Target: phosphopantetheine adenylyltransferase from Actinomycetota.

Target sequence: MIEPVRAVCPGSFDPITRGHLDIIERAHTVFSEVIVAVGRNTSKNYLFEGDERLELVRESVADIDGVTVEPIDGLLSEFCKEHDASVIVKGVRFGSDFDYELQMGQLNRILSGIETVLLPAGREYGTISSSMLREVAANHGDISPFVTPAVNAAVRSKLGY

Starting minibinder sequence: MKEKIIEMLSLFKRAEEIRFNKLVKKLEAGEELAEDVLTQFKDRMAYHEMLLKAIVKKYRENQ

Predicted complex (target, then binder):
């Protein structure tokens, strides 16, 4: 009997977007257990503090059985070992540094035996990143098409609009 | 074993080149480097330092 394969979806999620959720959900169609690994910030340039980001991610995936959320502040390969995860899943968009992700995936495999799966972003989410979304929001633009209602409310509250 | 360490160092070097080239391309395009871009670059540099330390540790364990 084959044991379930646990995958890790890493990111800063500042904030989590519908594009991130698309990748997480699609990873879960392939892997029975998915851990969303939320990077803890060590700088002050994130829109949300680490605890805030964790809670927004947890709320966003609360309805998905088999998806859990954990903070990460060290090497991704060590995180995978600690959580008995053997696969990293990352989304790639147009403009993403695919070559960088290939180098890192190969390095992680040699370093620790962890495989990396790269999923192409869905077409509807391939044009906006968290950084572009933050820029739109900083100018009080409408980000509601790209985030959940809870995330939209949190961003508007943080930025005063 | 030595071949694996050399391969890891080569992959690490390529990943670093890609990161720096991305920053250079932004400058060549006439973009100002915002503080958040520089901070994110520094945060990733710290992560890559941890990664390099892990590679070096694996080398020492195999001596």
């Amino acid at each position: 009997m084959i044991e379930p394969v646990r995958a890790v979806c890493p990111g800063s999620f500042d904030p989590i977007t519908r594009g991130h959720l698309d990748i997480i959900e699609r990873a879960h169609t392939v892997f029975s257990e998915v851990i969303v690994a939320v990077g803890r910030n060590t700088s002050k340039n994130y829109l949300f503090e680490g605890d805030e980001r964790l809670e927004l991610v947890r709320e966003s995936v609360a309805d998905i059985d088999g998806v859990t959320v954990e903070p990460i502040d060290g090497l991704l390969s060590e995180f995978c070992k600690e959580h008995d995860a053997s696969v990293i899943v990352k989304g790639v968009r147009f403009g993403s540094d695919f070559d960088y992700e290939l180098q890192m995936g190969q390095l992680n495999r040699i370093l620790s035996g962890i495989e990396t799966v790269l999923l192409p972003a869905g077409r509807e989410y391939g044009t906006i990143s968290s950084s572009m979304l933050r820029e739109v929001a900083a100018n009080h633009g409408d980000i509601s098409p790209f985030v959940t209602p809870a995330v939209n409310a949190a961003v508007r509250s943080k930025l005063g609009y | 074993m030595k071949e694996k360490i050399i391969e890891m160092l080569s992959l690490f070097k390529r990943a670093e080149e890609i990161r720096f080239n991305k920053l250079v391309k932004k400058l060549e395009a006439g973009e100002e480097l915002a503080e958040d871009v520089l901070t994110q670059f520094k945060d990733r540099m710290a992560y890559h330092e941890m990664l390099l330390k892990a590679i070096v540790k694996k080398y020492r364990e195999n001596q």

All structures and outcomes here are computed predictions, and none comes from a binding measurement.

## Trial 1: D43->L

D43->L, in helix 2 of the binder, ranks far worse than the starting design. The aspartate forms a hydrogen bond with target T42, whereas the leucine variant cannot be placed on the target with confidence. Leucine is similar in size but has no polar group, which suggests that this spot suits a side chain able to accept a hydrogen bond.

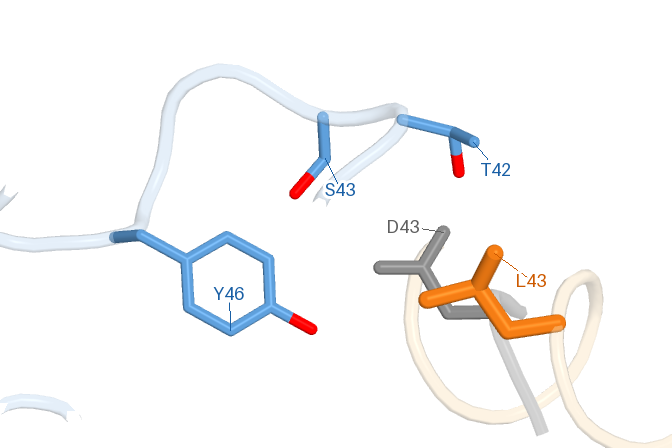
D43->L laid onto the earlier design's pose, with the old side chain in gray, the new one in orange and target T42, S43 and Y46 in blue. Here and below, any dashes link polar atoms that lie close in one sampled model; the text counts only contacts that most of the models share.

## Trial 2: Y47->E

With Y47->E in helix 2, the binder is predicted to bind worse than the starting design. The tyrosine rests against target L75 and M104 and hydrogen-bonds to the backbone of L76. No reliable pose emerges with glutamate, which is probably too short to replace that bond and would bring a charge up to nonpolar side chains.

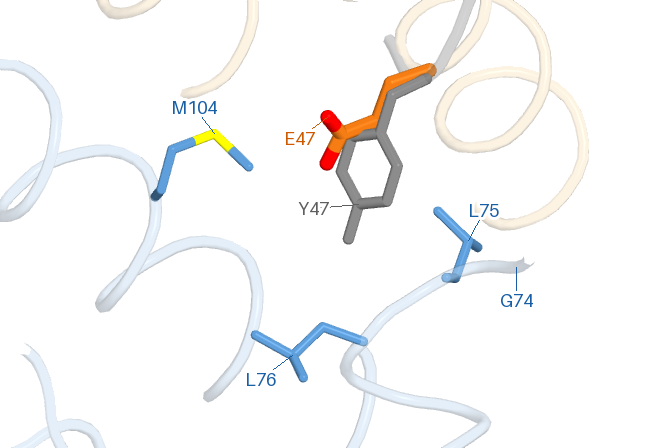
Y47->E beside target G74, L75, L76 and M104.

## Trial 3: D43->G

The calculation disfavors D43->G relative to the starting design. Glycine has no side chain to bond with target T42, and the binder's placement becomes uncertain. It also tends to destabilize helices, but since leucine ranks worse too, the missing carboxylate is the simplest shared explanation.

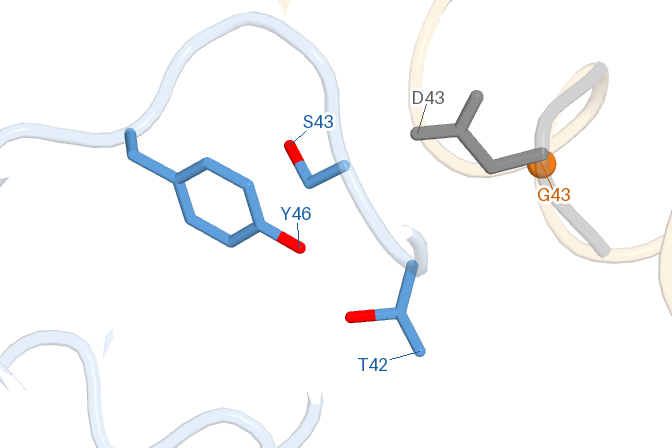
D43->G with target T42, S43 and Y46.

## Trial 4: L11->D

L11->D, in helix 1, is expected to hurt badly compared with the starting design. The leucine lies against target Q103, Q106 and L107, and the aspartate variant has no dependable pose. A short, charged side chain would cover L107 poorly and be costly to shield from water, which may account for the drop.

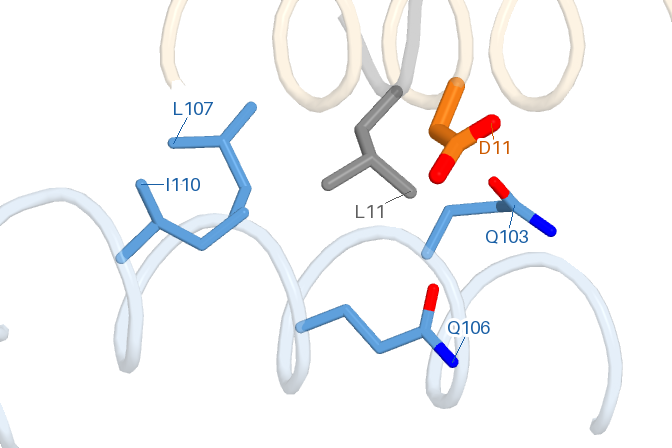
L11->D laid onto the earlier design's pose, near target Q103, Q106, L107 and I110.

## Trial 5: Y47->F

Against the starting design, Y47->F ranks far worse. Phenylalanine keeps the ring that meets target L75 and M104 but lacks the hydroxyl that bonds to the L76 backbone, and the complex is no longer modelled with confidence. So large an effect from so small a change suggests that the hydroxyl helps fix helix 2 in place.

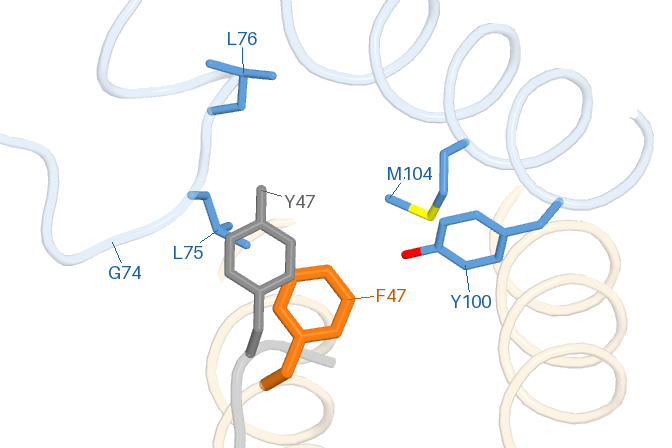
Y47->F among target G74, L75, L76, Y100 and M104.

## Trial 6: R19->Q

R19->Q, in helix 1, is predicted to bind better than the starting design and is carried forward. The arginine leans on target Y100. Glutamine keeps that contact and adds a hydrogen bond to D97, in a target loop, while binder L51 loses its contact with target L107. The shorter, neutral side chain may simply fit better beside Y100, so the new bond is not necessarily the cause.

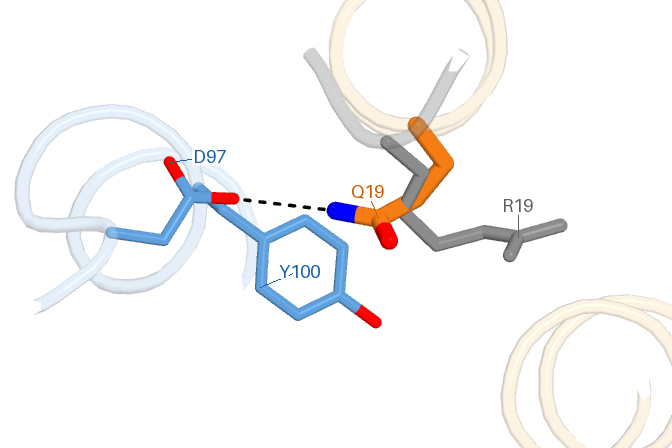
R19->Q next to target D97 and Y100.

## Trial 7: Y47->R

Y47->R is disfavored relative to the best design so far, which now carries Q19. Arginine only grazes target L75 and gives up the tyrosine's contact with M104 and its bond to the L76 backbone. Elsewhere, binder T39 and D43 gain hydrogen bonds to target N45 and Y46, respectively, and binder Q19 loses its bond to target D97. The added bonds apparently do not make up for the tyrosine.

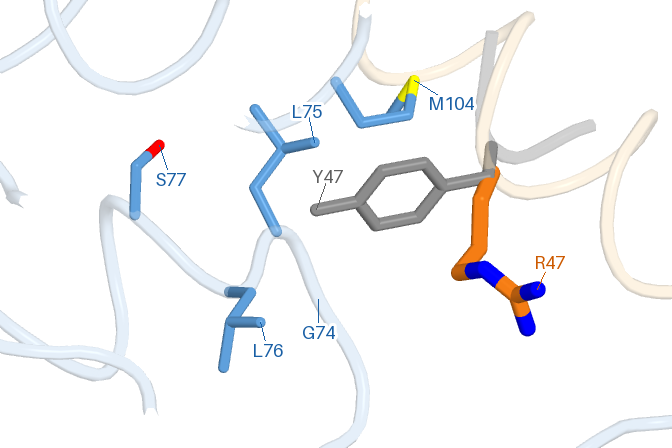
Y47->R with target G74, L75, L76, S77 and M104.

## Trial 8: L11->H

The calculation favors L11->H over the best design so far, and the mutation is kept alongside Q19. Histidine touches target Q106 and L107 as leucine does, but turns the simple contact with Q103 into a hydrogen bond. This stretch of target helix mixes amides with a leucine, so it seems to suit a side chain that can both bond and pack, without the negative charge of aspartate. Binder F12 also picks up a contact with target L107.

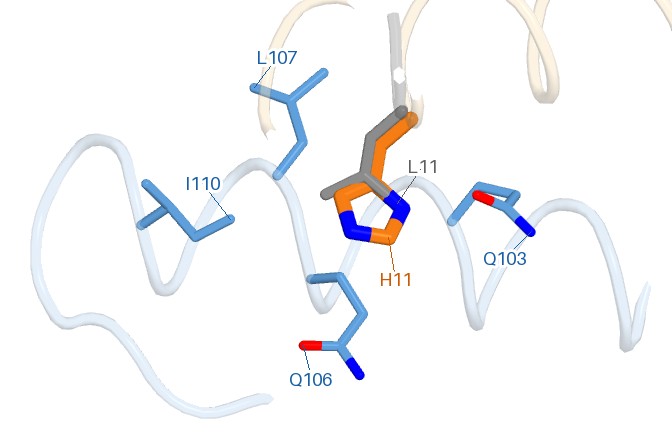
L11->H facing target Q103, Q106, L107 and I110.

## Trial 9: A15->F

A15->F, in helix 1, is predicted to bind far worse than the best design so far. The alanine's methyl group sits directly against target Y100, and with phenylalanine no convincing placement is found. There is probably too little room for a large ring, which would push the helix away from the target.

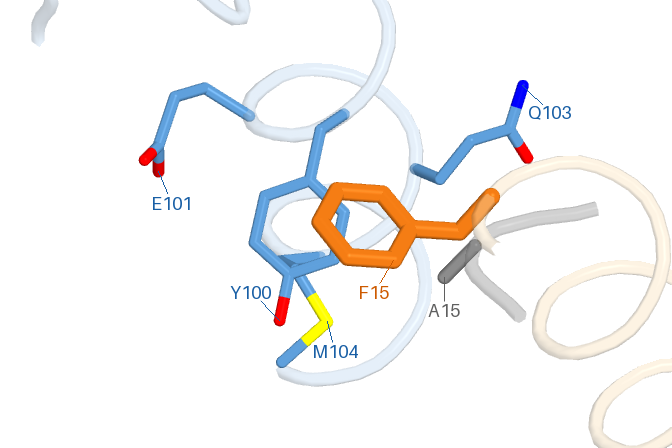
A15->F laid onto the earlier design's pose, with target Y100, E101, Q103 and M104.

## Trial 10: K42->A

K42->A, in helix 2, ranks about level with the best design so far and is not kept. Neither lysine nor alanine makes a lasting contact with the target. Both are comfortable in a helix, so trimming this side chain plausibly disturbs neither the fold nor the interface.

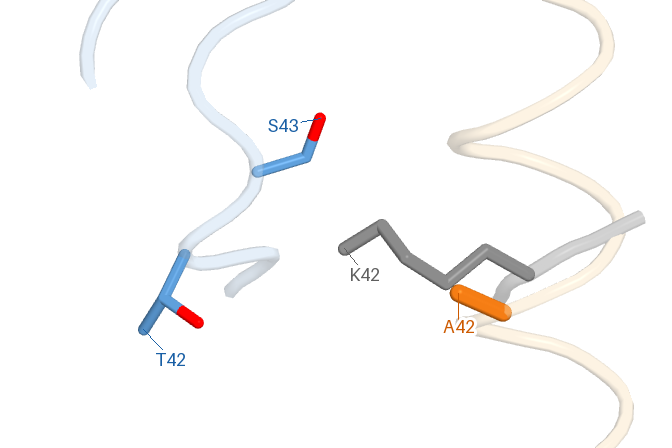
Binder K42->A near target T42 and S43.

## Trial 11: Q19->V

Q19->V is expected to make little difference, and the best design so far keeps its glutamine. In the model of that design, Q19 touches target Y100 without the earlier bond to D97, and valine touches Y100 as well. A small nonpolar side chain appears to be enough for this contact.

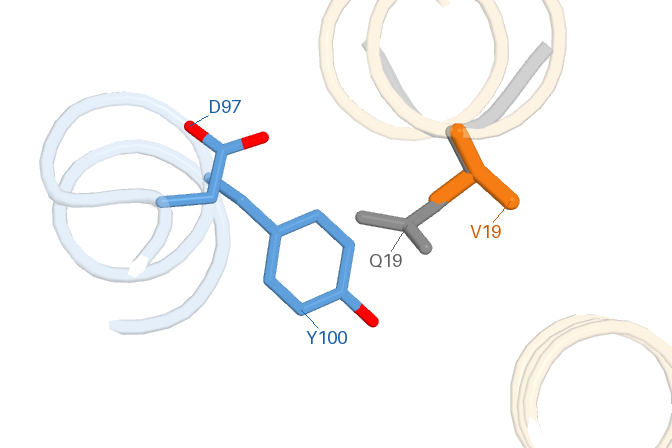
Q19->V beside target D97 and Y100.

## Trial 12: F12->L

F12->L, in helix 1, ranks better than the best design so far and joins H11 and Q19. Both the old and new side chains lie against target L107, while binder I55 loses its contact with that residue. The contacts do not explain the gain, although the smaller leucine might settle more easily between the binder's helices and the target.

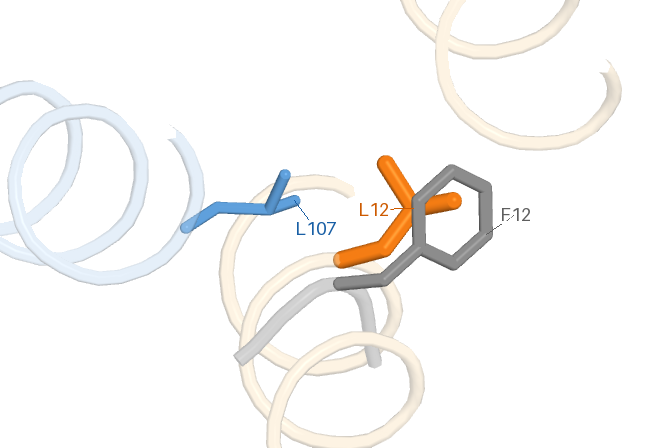
F12->L with target L107.

## Trial 13: H11->N

The calculation has no clear preference between H11->N and the best design so far, so histidine stays. Asparagine preserves the bond to target Q103 and the contact with L107, and it hydrogen-bonds to Q106, which histidine only touches. Binder D43 gains a bond to target N41, while binder D36 loses contact with target S131. Asparagine is close to aspartate in shape, so charge is a likelier cause than size for the result in trial 4, though the surrounding design differs.

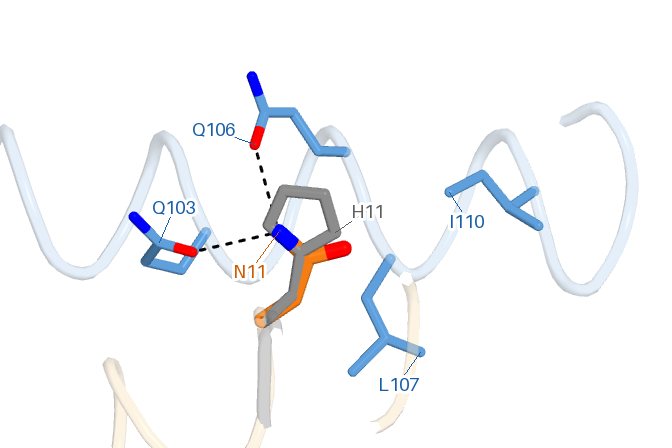
H11->N among target Q103, Q106, L107 and I110.

## Trial 14: K42->E

With K42->E, predicted binding is about the same as for the best design so far, and lysine is retained. Glutamate, like lysine, has no persistent partner on the target. Removing the charge and reversing it both have little effect, as expected of a position outside the interface.

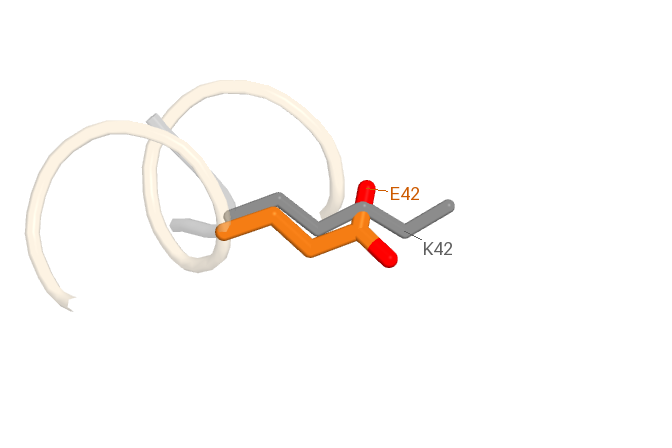
Binder K42->E, with no target residue close enough to be drawn.

## Trial 15: Y47->F

Y47->F, now made alongside H11, L12 and Q19, is strongly disfavored against the best design so far. Here the tyrosine contacts target L75 and bonds to the L76 backbone. Phenylalanine sits against both L75 and M104 but cannot make that bond, and binder D36 also loses contact with target S131. Because the ring still packs, the result points more directly than trial 5 to the hydroxyl as the important group.

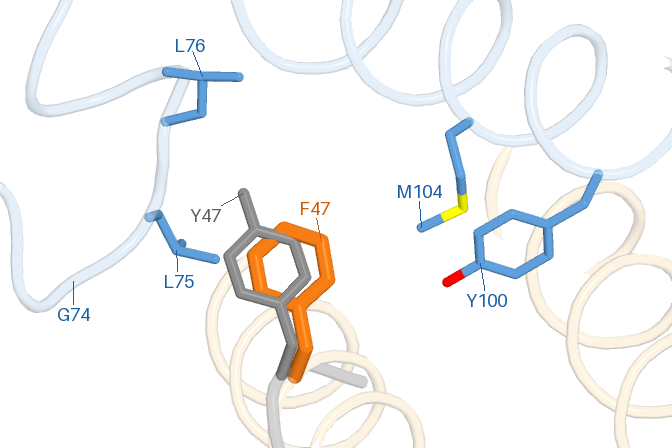
Y47->F beside target G74, L75, L76, Y100 and M104.

## Trial 16: R44->V

R44->V, in helix 2, ranks about the same as the best design so far and is not adopted. The arginine forms a salt bridge with target D97 and lies along Y100, whereas valine merely brushes Y100. Salt bridges near solvent often add little, because both charges interact well with water when apart, and that may be the case here. Binder D36 also loses its contact with target S131.

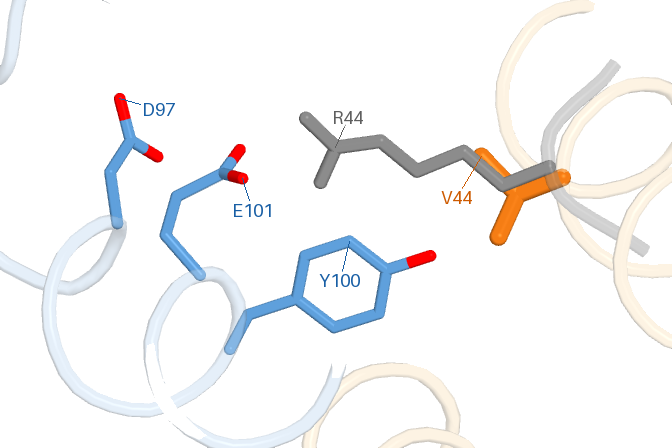
R44->V near target D97, Y100 and E101.

## Trial 17: Q19->M

Q19->M is expected neither to help nor to hurt, leaving the best design so far unchanged. In that design, glutamine bonds to target D97 and rests on Y100, and methionine keeps only the Y100 contact. Together with the valine result, this suggests that the bond is dispensable and that the gain in trial 6 owes more to replacing arginine.

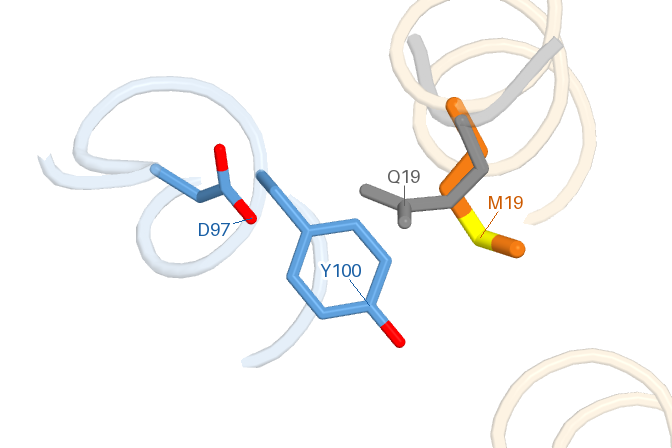
Q19->M with target D97 and Y100.

## Trial 18: R44->K

R44->K is predicted to bind about as well as the best design so far, which keeps its arginine. Despite its positive charge, lysine does not reproduce the salt bridge to target D97, and it makes only glancing contact with Y100. As with valine, the arginine's contacts seem to contribute little overall.

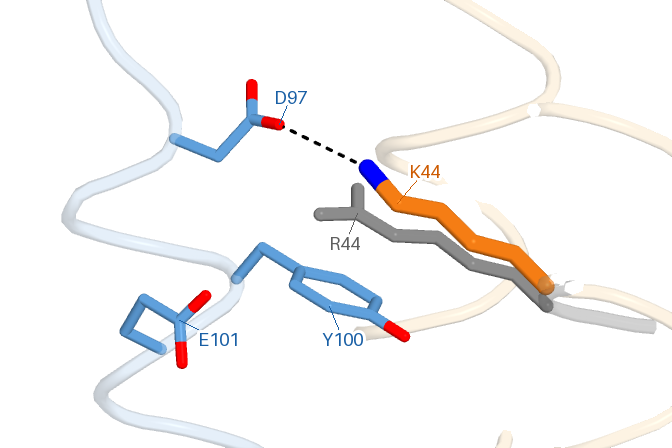
R44->K next to target D97, Y100 and E101.

## The resulting design

The best design overall carries L11->H/F12->L/R19->Q and ranks far better than the starting design, with a confidently predicted interface.

Final sequence: MKEKIIEMLSHLKRAEEIQFNKLVKKLEAGEELAEDVLTQFKDRMAYHEMLLKAIVKKYRENQ

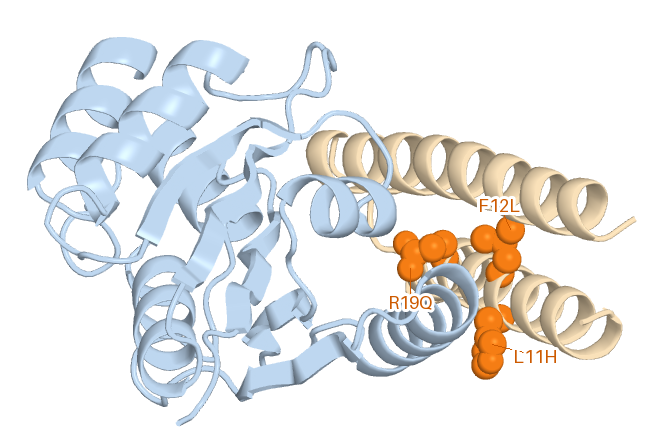
The whole final complex, with the target in pale blue, the binder in pale orange and the side chains that differ from the start as orange spheres.

## What the predictions favor

The predictions favor a binder whose two helices cover target Y100, M104, L107, I110 and L111 while reaching L75 and the L76 backbone. The clearest preference is for tyrosine at binder position 47, apparently because it combines a packing ring with a hydroxyl for that backbone. Glutamate and arginine rank worse there, and phenylalanine far worse. Aspartate is favored over leucine or glycine at position 43, although it has no steady contact in the final model, so the reason remains uncertain.

On binder helix 1, position 11 does best with a neutral polar side chain, histidine or asparagine, that bonds to target Q103 while touching L107. Aspartate is strongly disfavored there. Leucine is preferred to phenylalanine at position 12, and the small alanine is greatly preferred to it at position 15, against target Y100. At position 19, glutamine ranks above arginine, and valine and methionine do about as well as glutamine, suggesting that an uncharged contact with Y100 is enough.

Binder positions 42 and 44 tolerate the replacements tried, even at the cost of the salt bridge from R44. Other contacts in the final model, including those of binder M8, H48, M50 and L51, are untested by mutation, so their contribution is unknown.